Binding the strand edge of SecB

An arginine stands out on the strand that forms one side of this site, its long, positive side chain available to a partner. The target is the protein export chaperone SecB from Bacteroidota, and the starting design is a 75-residue minibinder. All structures and outcomes here come from computation, not measurement.

Target sequence: MSNPSTSNIQFESFSVRESHIKFNEPGKYKINIQFTPKGYIFINLNQFHLKLDVNIKDAEDKFEIKLSTISVFTYPEEASVDEYKQSLFILNAPAIVFPYIRAYISSLTALSGMPTLTLPTLNMANLGEELKANLSEVLD

Starting binder sequence: DETLLMQLGPGVKVYLRREKDGKVFLIVDIELENPNGFINRARLEEVIPKDMSRAEIEEKAVKLVNAILKAMKAQ

Modelled complex:
Amino acid sequence: MSNPSTSNIQFESFSVRESHIKFNEPGKYKINIQFTPKGYIFINLNQFHLKLDVNIKDAEDKFEIKLSTISVFTYPEEASVDEYKQSLFILNAPAIVFPYIRAYISSLTALSGMPTLTLPTLNMANLGEELKANLSEVLD
Amino acid sequence: DETLLMQLGPGVKVYLRREKDGKVFLIVDIELENPNGFINRARLEEVIPKDMSRAEIEEKAVKLVNAILKAMKAQ
Repeated sequence: MSNPSTSNIQFESFSVRESHIKFNEPGKYKINIQFTPKGYIFINLNQFHLKLDVNIKDAEDKFEIKLSTISVFTYPEEASVDEYKQSLFILNAPAIVFPYIRAYISSLTALSGMPTLTLPTLNMANLGEELKANLSEVLD
Repeated sequence: DETLLMQLGPGVKVYLRREKDGKVFLIVDIELENPNGFINRARLEEVIPKDMSRAEIEEKAVKLVNAILKAMKAQ
């Protein structure tokens, strides 16, 4: 047989299910960003769904952005789900999704005349650990 | 306490809201059904000058709606 199975995931889609942007005041902003990751592994479908919620707030409540996003990946039938839970699902999948979140936020903030909002470099290790603690396997 | 200002299509609504401190918010609330049957929602609330005319508010609302729809459909 070939080498150990090739580790891969195939990105299928990205959707912003909800977004809420509130501009209470113009001015200088002191940004705090929180990501809330959850992952759903559909065993019978060979699909991984990444739910990545984002909350961006000004320290003095001058604005707030909330996003609820869902991204869908497929993976090979022969994949080791236990190995993917330690790697591809928690590191590679978020890294693939992050640029889409950045683009969406940039598009909306540019419309309101806000200063360009640049998301910081995502800390993959910290996000991955939280995601790992929030993985669920779904049989159906 | 939101007052409907405009409806620009199915699921595309614009409101005004005056708060206790006198601030006025222009609110764009959009629901779009995607091809998979899920509803995607975007809501933008922006404080506007109290003396902005009705015509100026409507012009701003239309621009915001079009731009938000563009962002939602680019997914």

That arginine is the target's Arg17, on a strand running from Phe14 to Phe23. Alongside lies a helical surface formed by Tyr104, Ser107, Leu108, Leu111 and Ser112. The binder pairs its fourth strand with the target strand and lays its helix against the helical surface. Every replacement below is made in the binder, on the best design so far, called the baseline.

1. Phe38→Glu changes a residue on the binder's pairing strand whose ring rests against target Arg17. The variant ranks better and becomes the baseline. Glutamate still packs on the arginine and adds a salt bridge, so the gain probably comes from giving that positive charge a complementary partner.

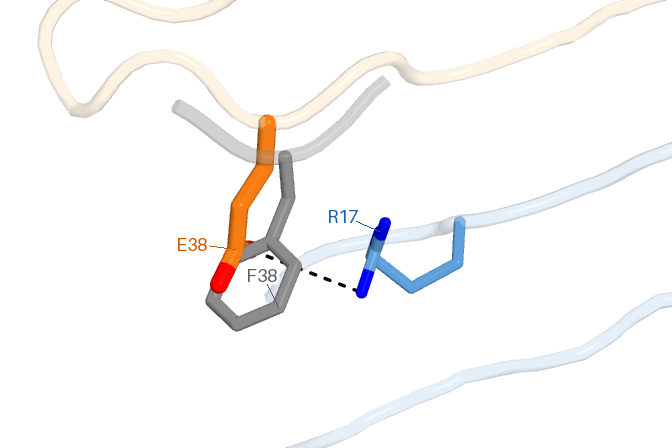
Phe38→Glu beside target Arg17, with the old side chain in gray, the new one in orange and target residues in blue. Here and below, any dashes link polar atoms that lie close in one sampled model; the description keeps to bonds found in a majority of the models.

2. Glu45→Met/Glu46→Ile/Leu64→Asp/Ile68→Leu alters both strand and helix. Glu45 hydrogen-bonds to target His20, packs on Lys22 and pairs its backbone with Ile21 and Phe23; the other three touch target Phe23, Ser112 and Leu108, respectively. The result is far inferior by the score, with no reliable docking, and is dropped. Losing the polar partner of His20 or putting a charge against the helical surface could each be responsible.

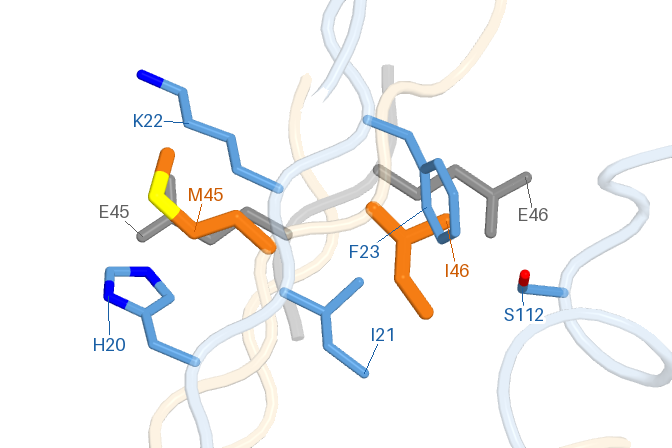
Glu45→Met/Glu46→Ile laid onto the earlier pose, near target His20, Ile21, Lys22, Phe23 and Ser112.

3. In Leu64→Gln/Gln75→Asp, the leucine starts out against target Ser112, while the terminal glutamine packs on Ser15 and Val16 and hydrogen-bonds to the Val16 backbone. The modelled interaction gets much weaker, and no dependable pose emerges. Position 64 may need its hydrocarbon, or aspartate may be a poor substitute for the longer amide; the pair does not separate these explanations.

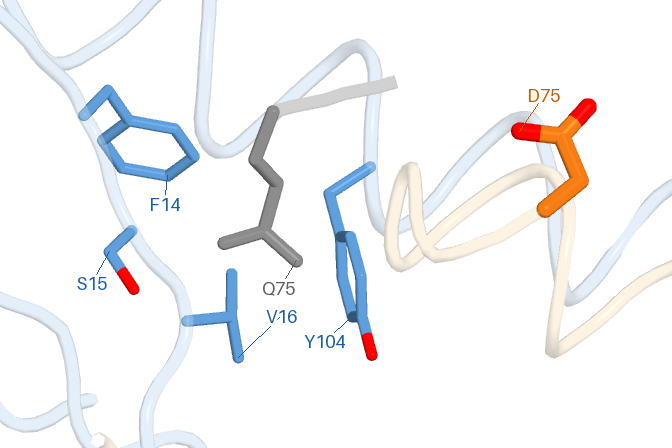
Gln75→Asp superposed on the earlier pose, with target Phe14, Ser15, Val16 and Tyr104.

4. Lys23→Arg exchanges a residue on the binder's third strand that hydrogen-bonds to the backbone of target Asn24. The ranking is essentially unchanged, so lysine stays. Arginine only grazes Asn24, which suggests that this peripheral hydrogen bond contributes little.

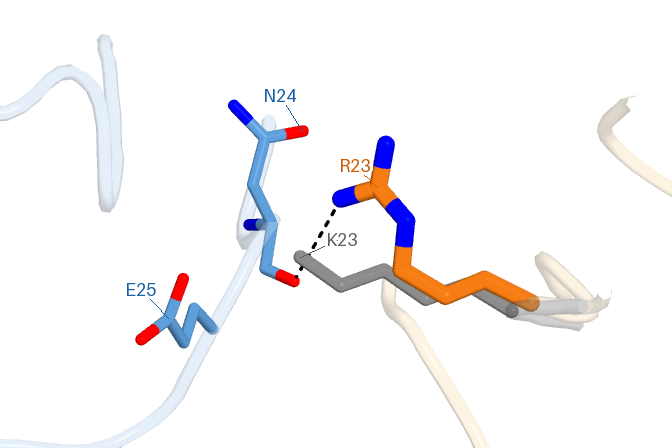
Lys23→Arg next to target Asn24 and Glu25.

5. Leu44→Phe/Ala71→Lys enlarges two nonpolar residues, the first lying on target Ile21 and the second on Tyr104 and Leu108. This variant ranks far worse and cannot be placed with confidence. A long, charged lysine seems ill suited to the close hydrophobic contact that alanine made, although the phenylalanine may also contribute.

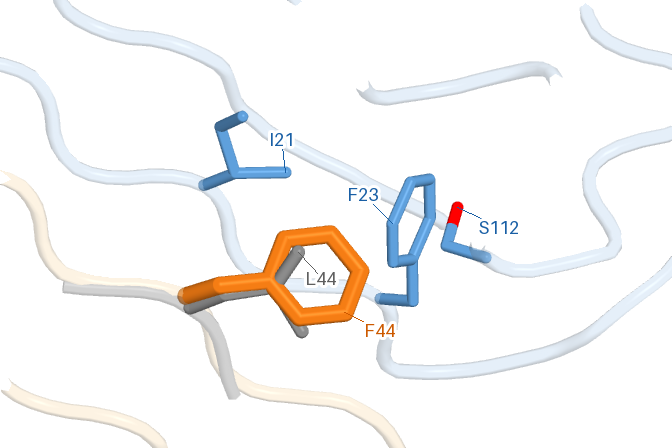
Leu44→Phe placed in the earlier pose among target Ile21, Phe23 and Ser112.

6. Next comes Asn34→Gly/Arg41→Ala/Leu44→Phe/Gln75→Glu. Asn34 just brushes target Ser15, Arg41 pairs its backbone with target Arg17 and Ser19, Leu44 lies on Ile21, and Gln75 meets Ser15 and Val16. By the score the combination is far inferior, and its placement is uncertain. Phe44 has now appeared in two discarded variants, but never alone, so the cause remains open.

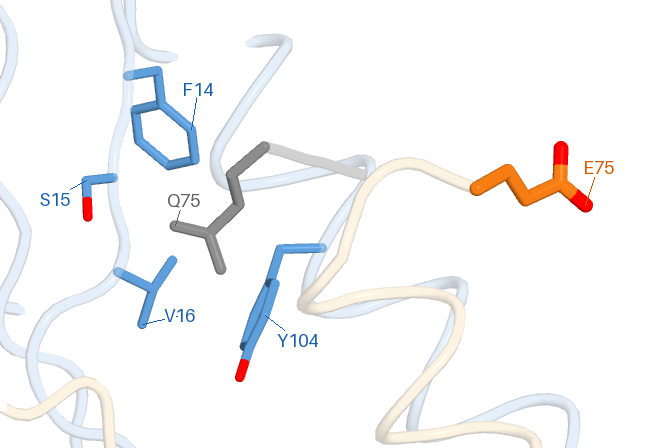
Gln75→Glu overlaid on the earlier pose beside target Phe14, Ser15, Val16 and Tyr104.

7. Arg43→Gln/Val47→Thr acts on two strand-pairing residues. Arg43 makes backbone hydrogen bonds with target Ser19 and Ile21 and packs on His20; Val47 pairs with Phe23 and touches Asn24. The modelled interaction becomes much weaker, leaving no trustworthy pose. Both new residues could make the same backbone bonds, so the loss may lie in side-chain packing or in how the strand is held.

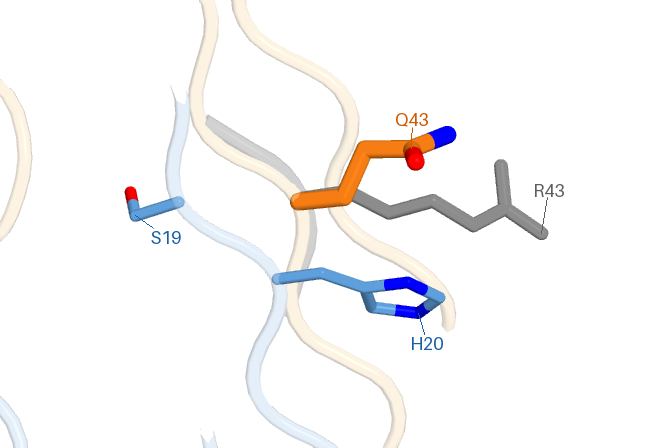
Arg43→Gln set into the earlier pose, with target Ser19 and His20.

8. Arg41→Lys keeps the positive charge at a position whose backbone pairs with target Arg17 and Ser19. It ranks worse and is set aside. Lysine preserves the pairing and even adds packing on target Glu18, so the contacts do not explain the decline.

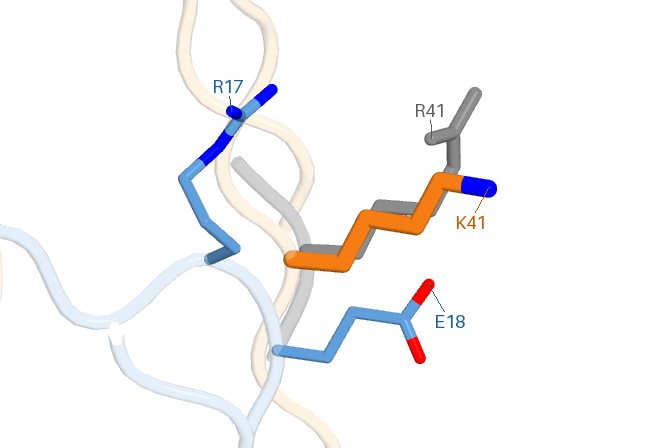
Arg41→Lys alongside target Arg17 and Glu18.

9. Asn36→Gln/Arg41→Lys/Leu44→Trp/Ala71→Val combines a loop residue lacking steady target contact, the residue paired with target Arg17 and Ser19, and the nonpolar residues resting on Ile21 and on Tyr104 and Leu108. The variant is superior by the score, and all four replacements enter the baseline. Trp44 reaches beyond Ile21 to target Phe23 and Ser112, while Val71 adds Ser107. Gln36 stays clear of the target, Lys41 keeps the pairing, and binder Asn40 loses a hydrogen bond to Ser15. Fuller packing between the target's strand and helix is the likeliest benefit, since Lys41 alone was unfavorable, but neither larger residue is tested separately.

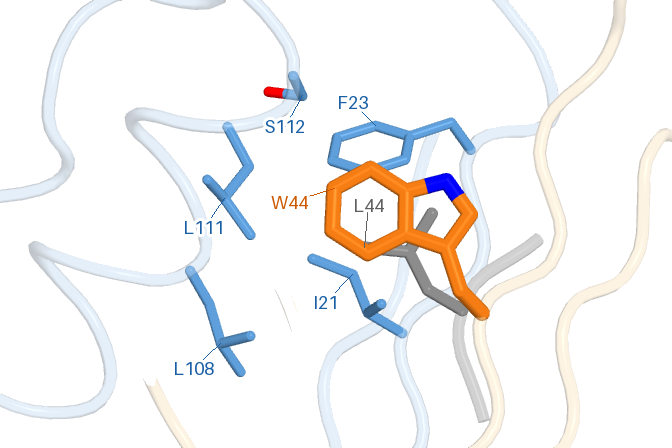
Leu44→Trp among target Ile21, Phe23, Leu108, Leu111 and Ser112.

10. Arg17→Asn/Glu38→Asp/Arg43→Glu/Gln75→Arg redistributes charge. The binder's own Arg17 sits near the like charge of target Lys22, Glu38 forms a salt bridge with target Arg17, Arg43 pairs with the target strand and packs on His20, and Gln75 contacts Ser15 and Val16. The design ranks far worse, with no convincing docking. Any relief of repulsion is apparently outweighed, perhaps by the charge reversal at 43, though no single cause is isolated.

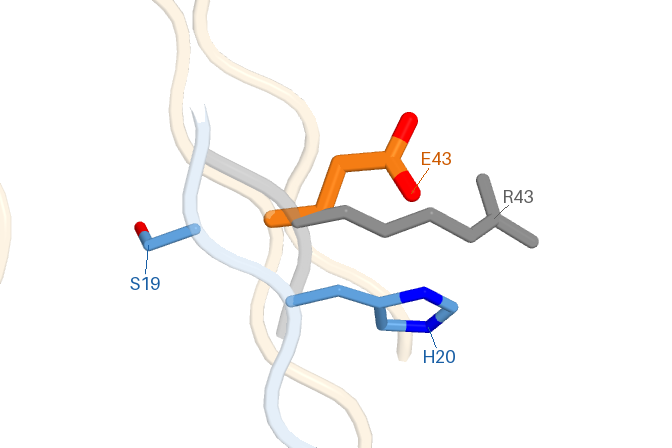
Arg43→Glu laid onto the earlier pose near target Ser19 and His20.

11. Asn40→Asp adds a negative charge to a residue that packs on and hydrogen-bonds to target Arg17. The modelled interaction stays about as strong, and asparagine is retained. Aspartate forms a salt bridge with the arginine, and binder Lys41 picks up contact with target Glu18. With Glu38 already nearby, another acid may offer little over the existing hydrogen bond.

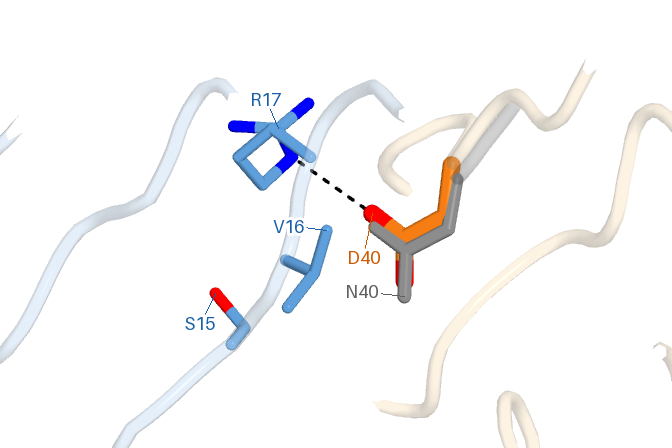
Asn40→Asp with target Ser15, Val16 and Arg17.

12. Glu45→Arg reverses the charge of the residue that hydrogen-bonds to target His20, packs on Lys22 and pairs with Ile21 and Phe23. This is far inferior by the score, and no credible pose remains. Arginine probably both forfeits the hydrogen-bond acceptor offered to His20 and repels Lys22.

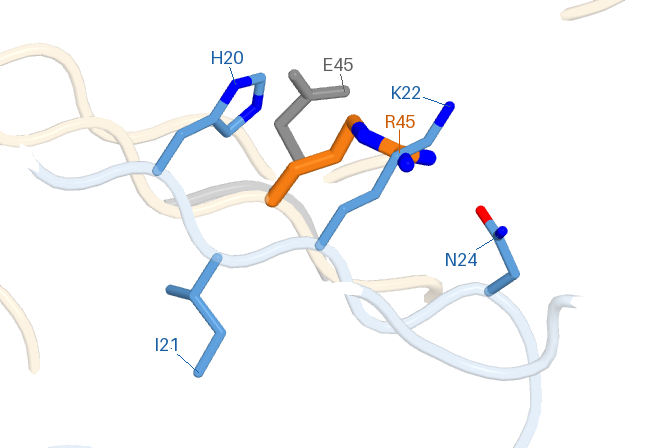
Glu45→Arg superposed on the earlier pose, with target His20, Ile21, Lys22 and Asn24.

13. Lys41→Glu is another reversal, at the position paired through its backbone with target Arg17 and Ser19. The modelled interaction gets much weaker and the docking becomes unreliable. Although target Arg17 is close, the lysine side chain has been seen against Glu18 in some models, so an acid here plausibly meets a like charge.

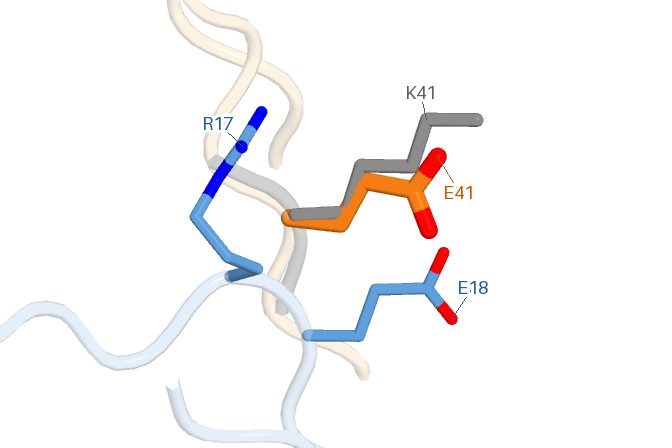
Lys41→Glu placed in the earlier pose beside target Arg17 and Glu18.

14. Ile39→Tyr/Lys41→Ser/Val47→Ala/Ala67→His affects three residues whose backbones hydrogen-bond to the target strand, at Arg17, Ser19 and Phe23, plus an alanine against target Leu111. The variant ranks far worse. The binder shifts to a different pose, in which none of the four positions holds a steady contact. Serine and alanine may support the strand less well, and histidine may crowd Leu111.

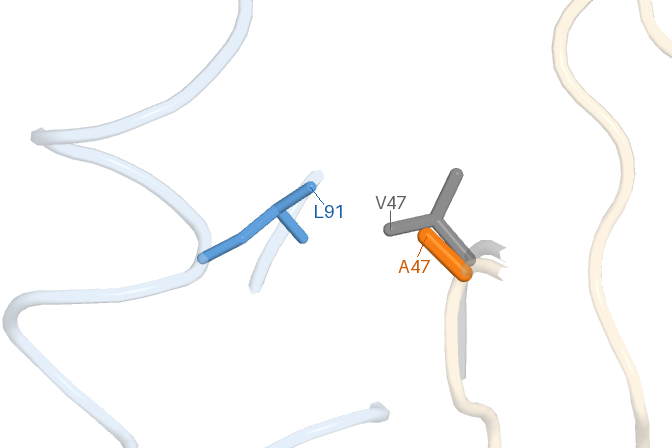
Val47→Ala with target Leu91, the old binder laid onto the new pose.

15. Glu59→Ala/Ala67→Gly trims two residues of the binder's helix, one without steady target contact and the other packed on target Leu111. The modelled interaction gets stronger, and both replacements are carried forward. Ala59 remains off the interface and Gly67 hardly reaches Leu111, but binder Ile68 now packs on that leucine and Glu45 gains a salt bridge with target Lys22. Removing the methyl at 67 may let the helix settle differently, though the charge lost at 59 could also matter.

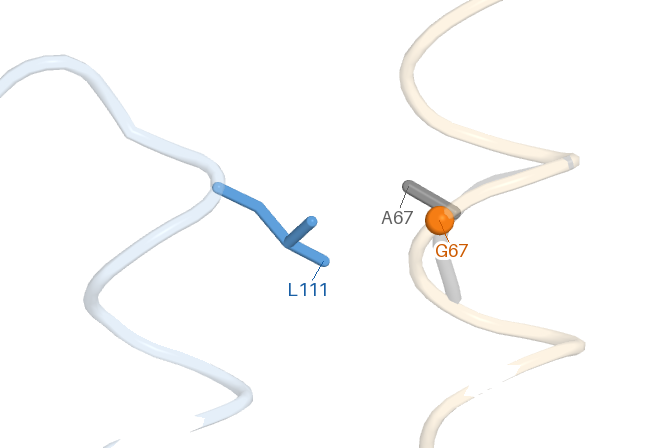
Ala67→Gly opposite target Leu111.

16. In Arg17→Glu/Glu38→Tyr/Met72→Ile/Gln75→Tyr, binder Arg17 begins near target Lys22, Glu38 packs on target Arg17, Met72 skims Tyr104, and Gln75 contacts Ser15 and Val16. The result is inferior by the score, so the baseline stands. Glu17 finds no steady partner, while Tyr38 and Ile72 keep their predecessors' contacts. Tyr75 moves onto target Phe14 and Tyr104, giving up the Val16 hydrogen bond, and binder Ile68 gains Leu108. Binder Ile39 and Asn40 also lose their hydrogen bonds to target Arg17, suggesting that the new packing fails to repay the lost polar contacts.

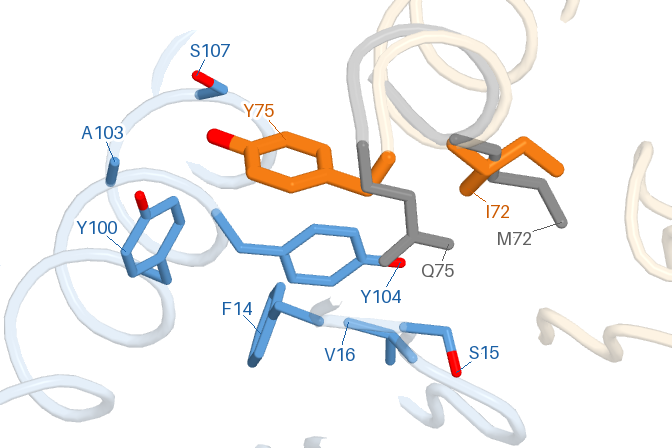
Gln75→Tyr/Met72→Ile with target Phe14, Ser15, Val16, Tyr100, Ala103, Tyr104 and Ser107.

17. Glu45→Gly removes the side chain that hydrogen-bonds to target His20, forms a salt bridge with Lys22 and packs on both. It ranks far worse, without a dependable pose. No repulsive charge is introduced this time, so the glutamate itself appears important, although glycine's flexibility could also loosen the strand pairing.

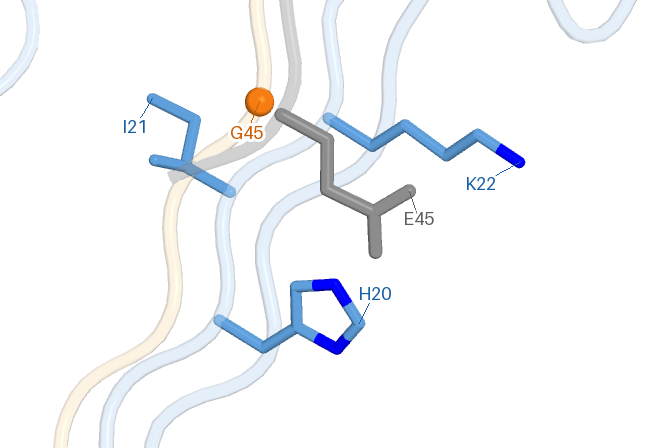
Glu45→Gly overlaid on the earlier pose, with target His20, Ile21 and Lys22.

18. Phe25→His/Glu38→Asp/Glu46→Arg/Gln75→Glu changes residues that touch, in order, target Lys22 and Asn24, Arg17, Phe23, and Ser15 and Val16. The modelled interaction is much weaker. Asp38, Arg46 and Glu75 retain the old contacts, Arg46 adds a hydrogen bond to the backbone of target Ser112, and binder Val71 gains Leu111. However, His25 leaves Lys22 and scarcely meets Asn24, binder Lys23 and Ile39 lose their hydrogen bonds to the target, and binder Arg17 no longer sits near Lys22. Loosening at both ends of the paired strand may account for the decline.

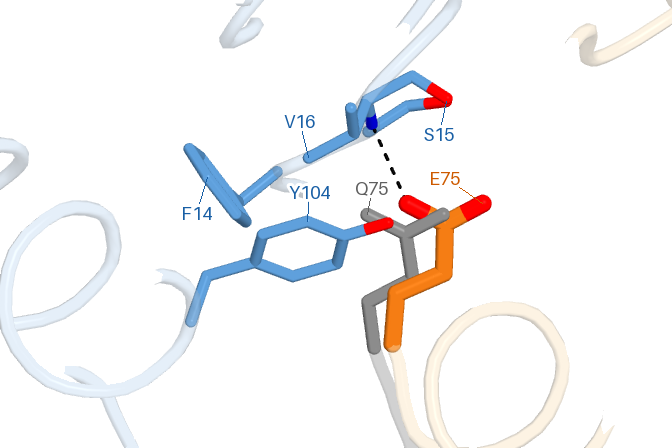
Gln75→Glu beside target Phe14, Ser15, Val16 and Tyr104.

19. Val71→Ser puts a small polar residue where valine packs on target Tyr104 and Ser107. The variant ranks worse, and valine stays. Serine keeps only Tyr104, and binder Ile68 loses Leu111, while Asn40 regains its hydrogen bond to target Ser15. The helix-to-helix contact seems to need the nonpolar bulk.

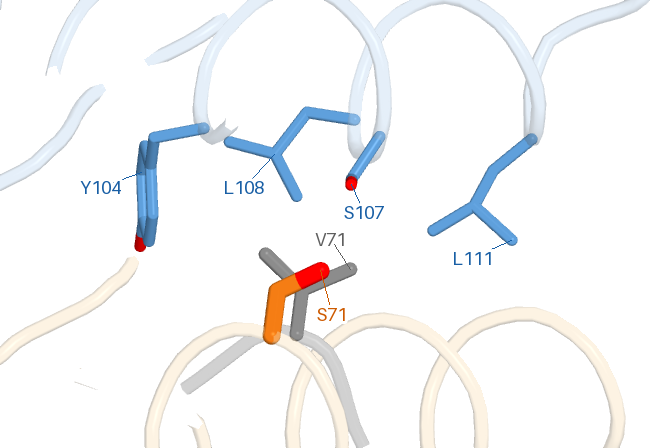
Val71→Ser facing target Tyr104, Ser107, Leu108 and Leu111.

The best design overall is the baseline from step 15, carrying Asn36→Gln/Phe38→Glu/Arg41→Lys/Leu44→Trp/Glu59→Ala/Ala67→Gly/Ala71→Val. It ranks far better than the start, and its interface is predicted with confidence.

Final binder sequence: DETLLMQLGPGVKVYLRREKDGKVFLIVDIELENPQGEINKARWEEVIPKDMSRAEIEAKAVKLVNGILKVMKAQ

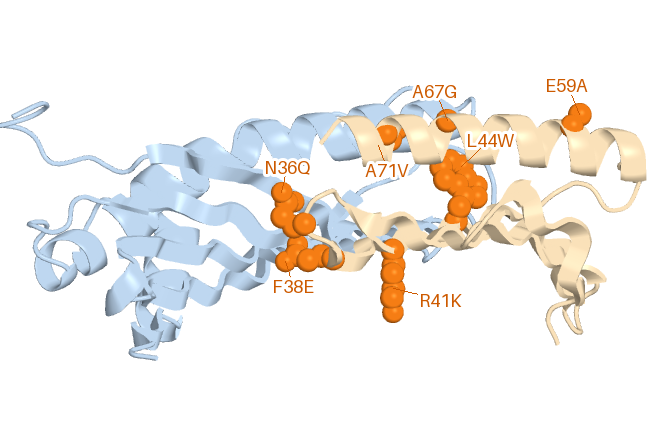
The whole final complex, with the target in pale blue, the binder in pale orange and side chains that differ from the start as orange spheres.

For this target, the predictions favor continuous backbone pairing from binder positions 41, 43, 45 and 47 to the target strand between Arg17 and Phe23, with complementary side chains along it. Glutamate at 45, facing target His20 and Lys22, is the clearest requirement. An acid at 38 suits target Arg17, although its salt bridge is absent from the final model, and another at 40 adds no evident benefit. Position 41, near target Glu18, favors a basic residue, with arginine ahead of lysine in the one direct comparison.

The predictions also favor nonpolar packing against the target's helical surface. Trp44 spans target Ile21, Phe23, Leu108, Leu111 and Ser112; Leu64 and Ile68 cover Leu111; and Val71 meets Tyr104 and Ser107, with position 67 kept small. Phe25, Arg43, Val47 and Gln75 are reasonable to retain, though they were only changed in groups. The choices to avoid are charge reversal at 41 or 45, loss of the side chain at 45 and a polar residue at 71, along with, less certainly, polar residues at 64.